# Refining a minibinder against the ATP synthase epsilon chain

The target is the epsilon chain of ATP synthase from Thioclava, a small subunit of the enzyme's central stalk. The binding site spans a face of beta strands, nearby loops and a helical region toward the C-terminus.

Target sequence: MRLTIATPLEIVVDAKDVTAIRAEDASGGFGILPGHAEFLTCLSISVISWEAEGKRHYCAVKGGVLMVENGSDVSVSTRAAVTGDLPELGDTILKRFQAEDDAAKTEQADATRLHLLAIRQLVASLDGARTREHWT

The starting binder, a helical protein of 69 residues: SLAAEILRYLKPESQHAKMIKKAVAKSPDPDKTLLRILKQVRKAGLVAEIFEDVSDEEVDAMIAALEKQ

A model of the two together, with the target as the first chain:
């Protein structure tokens, strides 16, 4: 398998010959092995671990999106990523990521947009409207 | 489809959004796949990073619409 972990600014991890990946989404921890089905999920603020070259590696991610393609290509897009050793990475970096995320969410502004009106019309038409021919 | 309409609200330059569009396009059931993805996006707090000018509450409405199919 190949594992790529990228931020908007850089590729932080580009690992080849990966034999196993462990990650975490909102439902909990999961594993990826070679031949895994096509898959996409959203990651928690968590540590990704993988085995390559007989060693275990770790990367803390500030949430993100993980996708598995072609049974062997694993891509992660995240706001921030830090490689290092467990447990220091897990205890210090993840706490910082969580604090930054909590602060950002409490300052998020609510706004009504043109898109809101269009989405409500879409929802209303599904409750009493025609089939998907009108949507495609 | 409802999935196709919802995908129009994603940020075009977001790598998260590009990955989501690819996964839905490959899926044999785009509406069900997007439903699962939107639930994960909400739980992870990624709406603002993925959607162009769409609130958390609006994504909840999209989820509700996909569930009623």

Every structure and binding effect described here is computed, not measured. Each step makes one or more swaps in the current lead, the best design so far, and is judged against it.

## The strand face and its borders

The first step changes binder Tyr9 to Met, Met19 to Tyr and Ala44 to Tyr. Predicted binding is greatly reduced. Originally, Tyr9 rests on target Ile119, Met19 lies across target strand residues including Val65, Met67 and Ser77, and Ala44 grazes target Cys42 and Leu43. The variant cannot be placed reliably. A rigid ring may fit poorly where flexible methionine lay, but any of the swaps could be responsible.

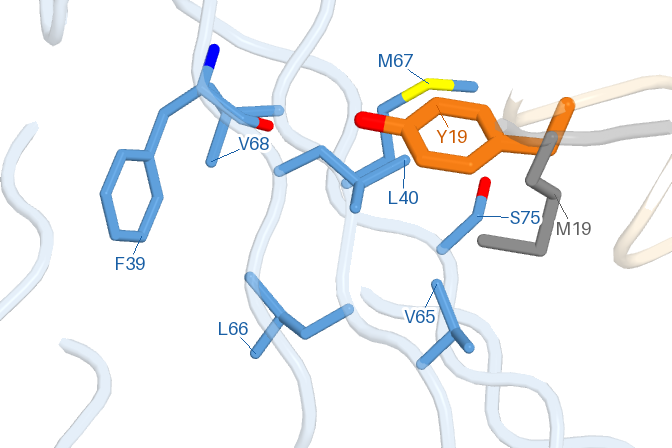
Binder Met19 to Tyr, overlaid on the earlier pose near target Val65, Leu66 and Met67, with the old side chain gray, the new one orange and target residues blue. In every panel, a dashed line is a polar contact in that particular model; the text counts only contacts that most of the models share.

Next come binder Gly45 to Asp and Glu58 to Leu, and the model finds this design less likely to bind. Asp45 forms a salt bridge with target Lys105 but also approaches the like charge of target Asp101. Leu58 touches target Ile119, as the glutamate did. Repulsion, or the loss of glycine's flexibility in a loop, may outweigh the new bridge.

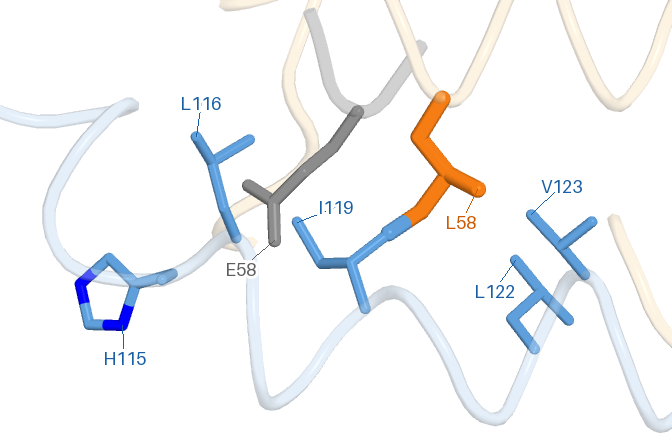
Binder Glu58 to Leu beside target Leu116, Ile119 and Leu122.

Swapping binder Gln40 to Glu alone sharply reduces predicted binding. The glutamine hydrogen-bonds to target Thr41 and lies against Cys42, whereas the variant has no dependable pose. Glutamate is nearly the same shape, but it is charged and its side chain cannot donate a hydrogen bond, so the problem is probably chemistry and not size.

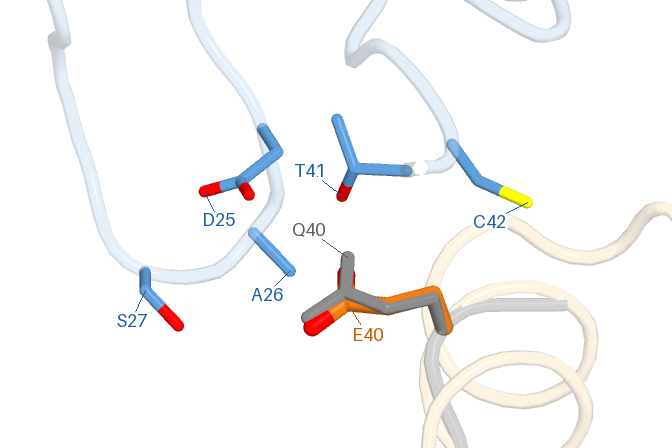
Binder Gln40 to Glu, overlaid on the earlier pose near target Asp25, Thr41 and Cys42.

With binder His16 to Met, predicted binding is improved. Histidine sits on target Gly64, Val65 and Ser77 and hydrogen-bonds to the serine. Methionine gives up that bond, keeps the packing and also reaches target Thr78. A flexible, nonpolar chain seems to follow this surface better than a polar ring. This design replaces the starting binder as the current lead.

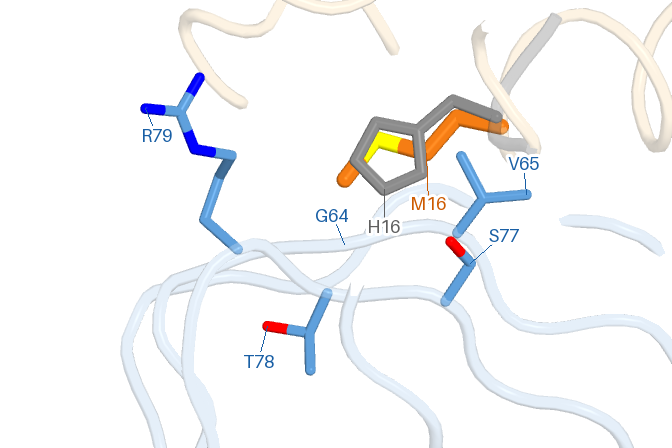
Binder His16 to Met against target Gly64, Val65, Ser77 and Thr78.

## Where the strands meet the helical region

The following step combines binder Gln40 to Ala, Asp53 to Gly and Glu58 to Gln. By the model, binding becomes far less likely. In the current lead, Asp53 touches target His115, while Glu58 lies against target Leu116 and Ile119 and hydrogen-bonds to the Leu116 backbone. No trustworthy pose emerges for the variant. Alanine cannot reproduce the bond from Gln40 to target Thr41, a plausible cause that this combination does not isolate.

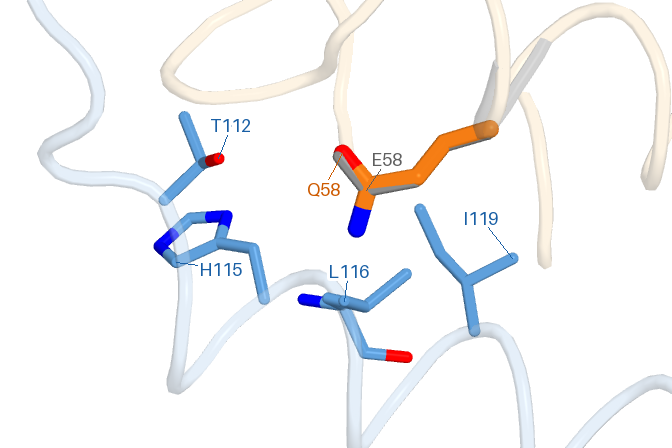
Binder Glu58 to Gln, overlaid on the earlier pose near target His115, Leu116 and Ile119.

Binder Ala48 to Ser, Glu49 to Asp and Glu52 to Asp together improve predicted binding. Ser48 hydrogen-bonds to target Gln108, which alanine only brushed. Asp49 keeps the salt bridge with target Arg79, and that arginine gains a hydrogen bond to the backbone of binder Gly45. Position 52 loses its backbone bond to target His115. The new bonds appear to outweigh that loss, and all three swaps join Met16 in the current lead.

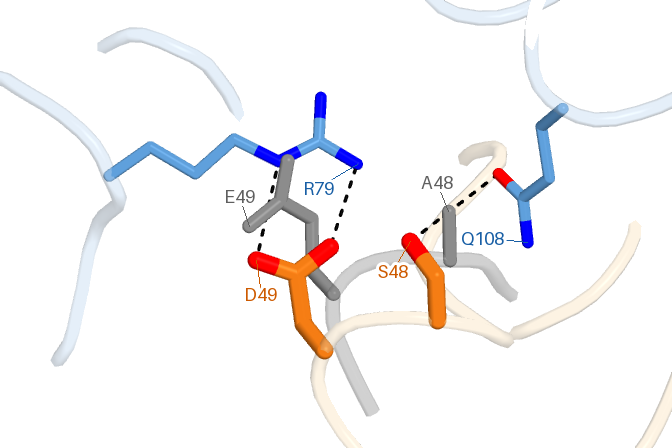
Binder Glu49 to Asp and Ala48 to Ser with target Arg79 and Gln108.

Changing binder Met16 to Ile and Glu58 to Gln leaves predicted binding greatly reduced. The variant has no reliable placement, so its contacts are unknown. Isoleucine branches close to the backbone and may be unable to stretch from target Gly64 to Thr78 as methionine does. Gln58 might also disturb the bond to target Leu116, and this step alone cannot separate the two effects.

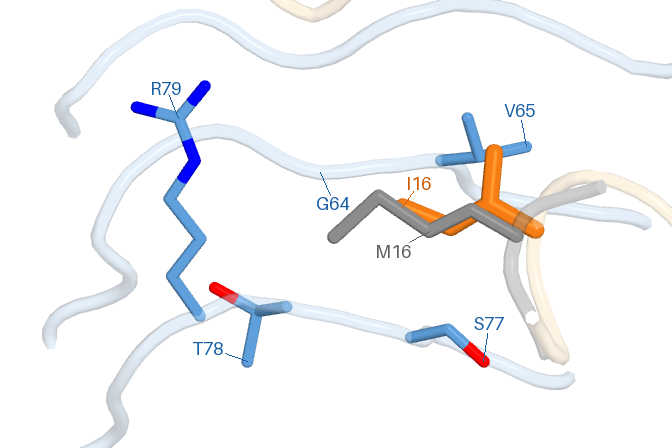
Binder Met16 to Ile near target Val65, Ser77 and Thr78.

After binder Ala44 to Gln, predicted binding is essentially unchanged. The longer side chain settles against target Ala26, Cys42, Leu43 and Ser44, and hydrogen-bonds to that serine. However, the pose shifts. Binder Gln40 loses its packing on target Thr41 and its bond to the Cys42 backbone, engaging target Asp25 and Ala26 instead. Gains and losses apparently cancel, and the current lead keeps Ala44.

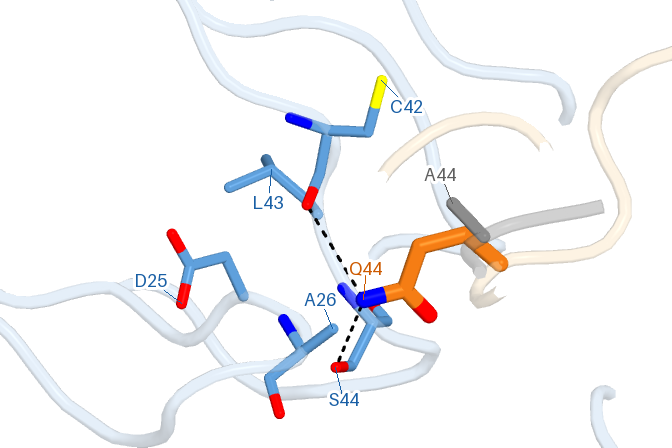
Binder Ala44 to Gln among target Ala26, Cys42, Leu43 and Ser44.

## Charged and polar positions around the site

Binder Ser14 to Gly is now paired with Gln40 to Glu, and predicted binding is reduced. Position 14 has no lasting contact with the target in either form. Glu40 still touches target Cys42, but it lacks the hydrogen bonds to target Thr41 and the Cys42 backbone, and it sits near the negative charge of target Asp25. Lost bonds and repulsion could explain both this result and the earlier one with glutamate.

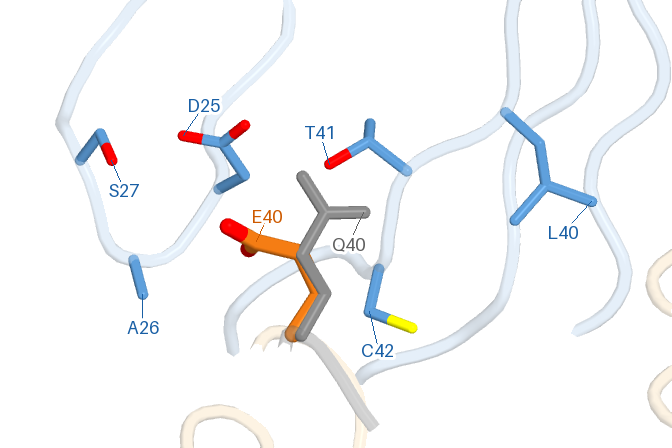
Binder Gln40 to Glu beside target Asp25, Thr41 and Cys42.

A design with binder Lys26 to Asn, Arg36 to Ile and Lys68 to Trp is less likely to bind, by the model. Lys26 forms salt bridges with target Glu38 and Glu69, which asparagine does not replace. Trp68 leans on target Arg130 but gives up the lysine's bridge to target Asp127. Position 36 makes no consistent contact before or after. The lost charge pairs are the likeliest explanation.

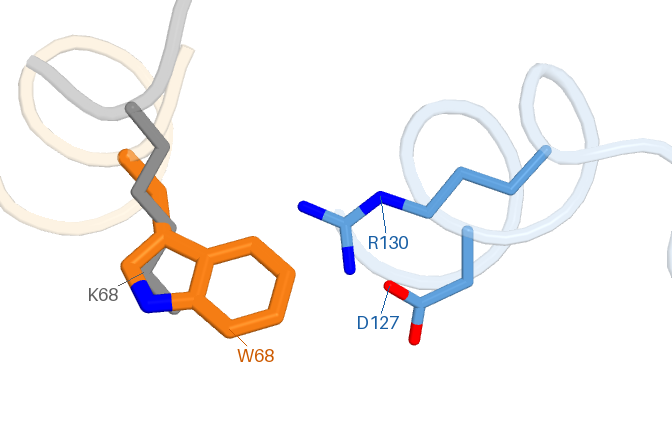
Binder Lys68 to Trp near target Asp127 and Arg130.

The next swap returns binder Asp49 to Glu, which reduces predicted binding. Both acids form a salt bridge with target Arg79, but with glutamate the bond between that arginine and the binder's Gly45 backbone disappears. The shorter aspartate probably holds the arginine where it can make both interactions. This single swap supports giving Asp49 some of the credit for the earlier gain.

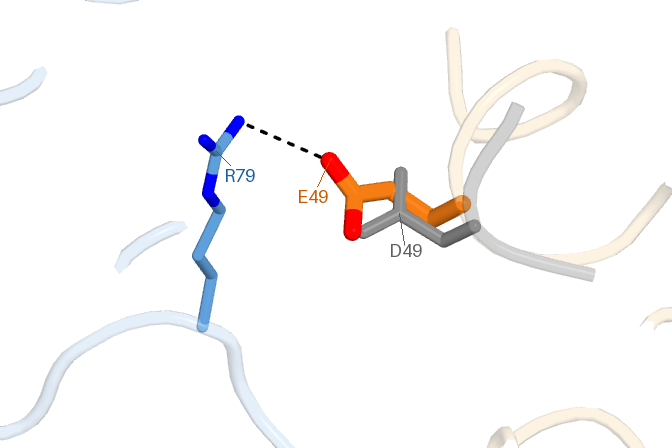
Binder Asp49 to Glu facing target Arg79.

On its own, binder Glu58 to Gln leaves predicted binding about the same. Gln58 drops the bond to the target's Leu116 backbone and rests on target Ala118, Ile119 and Leu122, while binder Glu5 gains a hydrogen bond to target Ser125. The swap is not kept, but it is informative. The two earlier steps containing Gln58 probably suffered from their other swaps, which in one case points to Ile16.

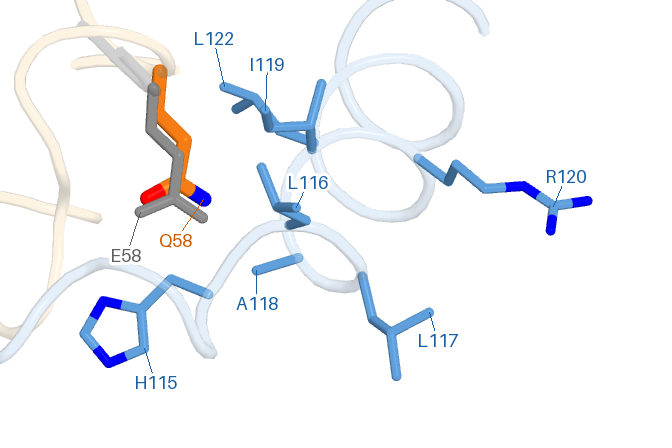
Binder Glu58 to Gln along target Leu116, Ala118, Ile119 and Leu122.

## Nonpolar patches on the strands and helix

Predicted binding falls steeply with binder Lys43 to Met and Leu46 to Glu. In the current lead, Lys43 touches target Ala26, and Leu46 covers target Cys42 and Gly64. The model finds no convincing arrangement for the variant. Burying a carboxylate on that uncharged patch would cost it its surrounding water, making Glu46 the stronger suspect, though neither swap is tested alone.

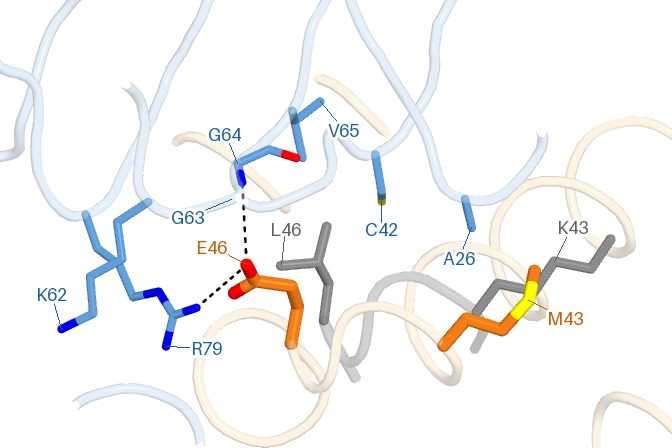
Binder Leu46 to Glu and Lys43 to Met, overlaid on the earlier pose near target Ala26, Cys42 and Gly64.

Another step changes binder Ile20 to Trp, Ser55 to Tyr and Lys68 to Thr. The model rates it far less likely to bind. Ile20 sits on target Leu40, but tryptophan contacts target Val65, Met67 and Ser77 instead. The pose shifts, and binder Met16 and Met19 both lose touch with target Val65. Tyr55 reaches target His115, while Thr68 forfeits the bridge to target Asp127. The bulky indole may displace the methionines, with the lost bridge adding to the cost.

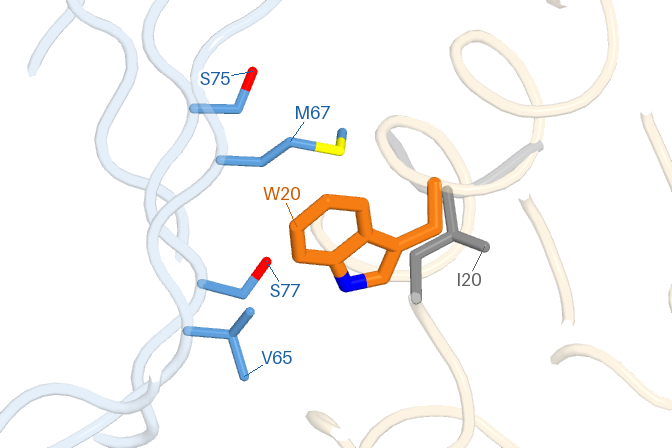
Binder Ile20 to Trp near target Val65, Met67 and Ser77, with the old binder overlaid on the new pose.

When binder Met16 to Ser accompanies Glu58 to Thr, predicted binding is greatly reduced. Ser16 hydrogen-bonds to target Ser77, but its packing shrinks to target Val65. Thr58 keeps target Ile119 and loses Leu116. Since position 58 has already tolerated losing that contact, the small serine is the more probable cause. As with histidine, a bond to target Ser77 seems a poor substitute for methionine's coverage.

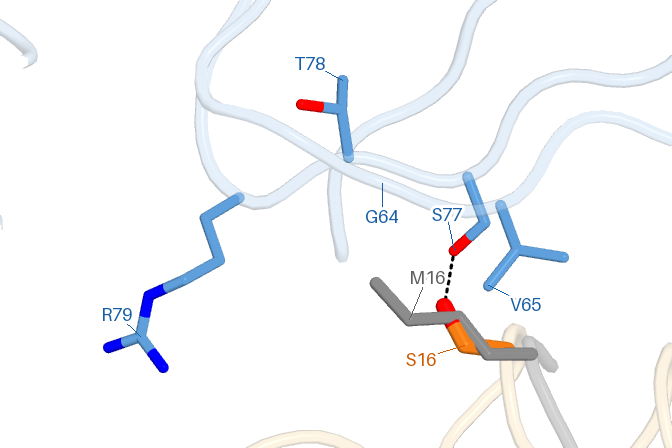
Binder Met16 to Ser by target Gly64, Val65, Ser77 and Thr78.

With binder Ala23 to His and Glu58 to Ala, the design is more likely to bind, by the model. Ala23 touches only target Leu40, whereas histidine extends over target Glu38, Phe39 and Leu40. Ala58 retains contact with target Ile119 but lets go of Leu116. The broader packing of His23 is a reasonable explanation, although neither swap is isolated. Both enter the current lead.

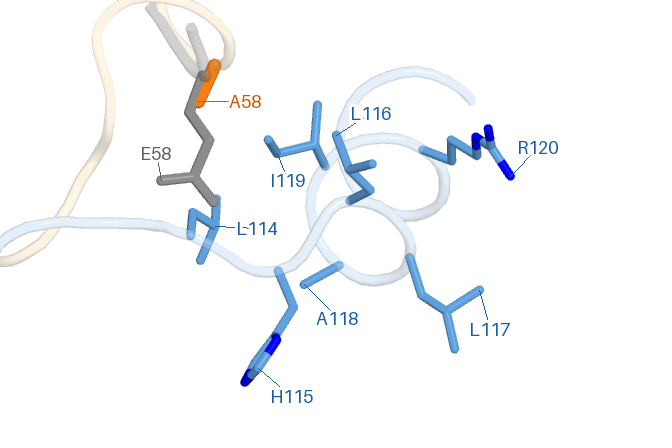
Binder Glu58 to Ala beside target Leu116, Ala118 and Ile119.

## The whole interface

That design is the best overall, with predicted binding greatly improved over the start and a confidently modelled interface. It carries His16 to Met, Ala23 to His, Ala48 to Ser, Glu49 to Asp, Glu52 to Asp and Glu58 to Ala.

Final sequence: SLAAEILRYLKPESQMAKMIKKHVAKSPDPDKTLLRILKQVRKAGLVSDIFDDVSDEAVDAMIAALEKQ

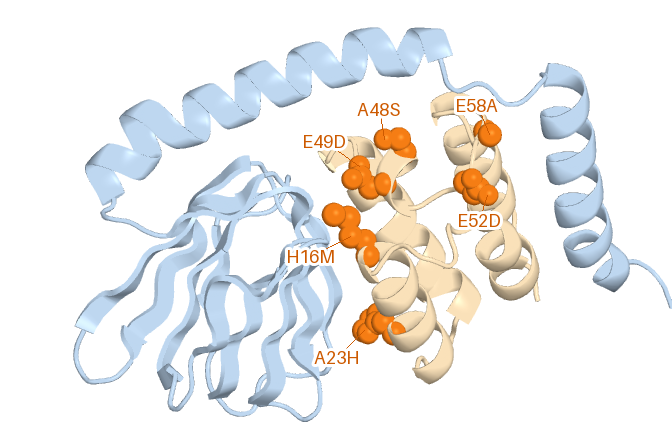
The final complex, with the target pale blue, the binder pale orange and the side chains that differ from the start as orange spheres.

On the target's strands, the predictions favor close nonpolar packing. Binder position 16 does best with long, unbranched methionine, alongside Met19 over target Val65 and Met67, Ile20 on target Leu40, and Leu46 on target Cys42 and Gly64. There is room for histidine at binder position 23. Designs with large aromatics at 19 or 20, a small or branched residue at 16, or a charge at 46 all fare much worse in the model, although each carries other swaps too.

Around that core, the predictions favor well-matched polar groups on the binder: neutral Gln40 for target Thr41 and Cys42, short Asp49 for target Arg79, and possibly Ser48 for target Gln108. They also lean toward keeping binder Lys26 and Lys68 opposite the target's acidic residues, and toward avoiding negative charge near target Asp25 and perhaps Asp101. On the target helix, binder Leu2, Tyr9, Ala58 and Ala65 cover target Ile119, Leu122 and Leu126, and position 58 appears to need neither a charge nor a hydrogen bond.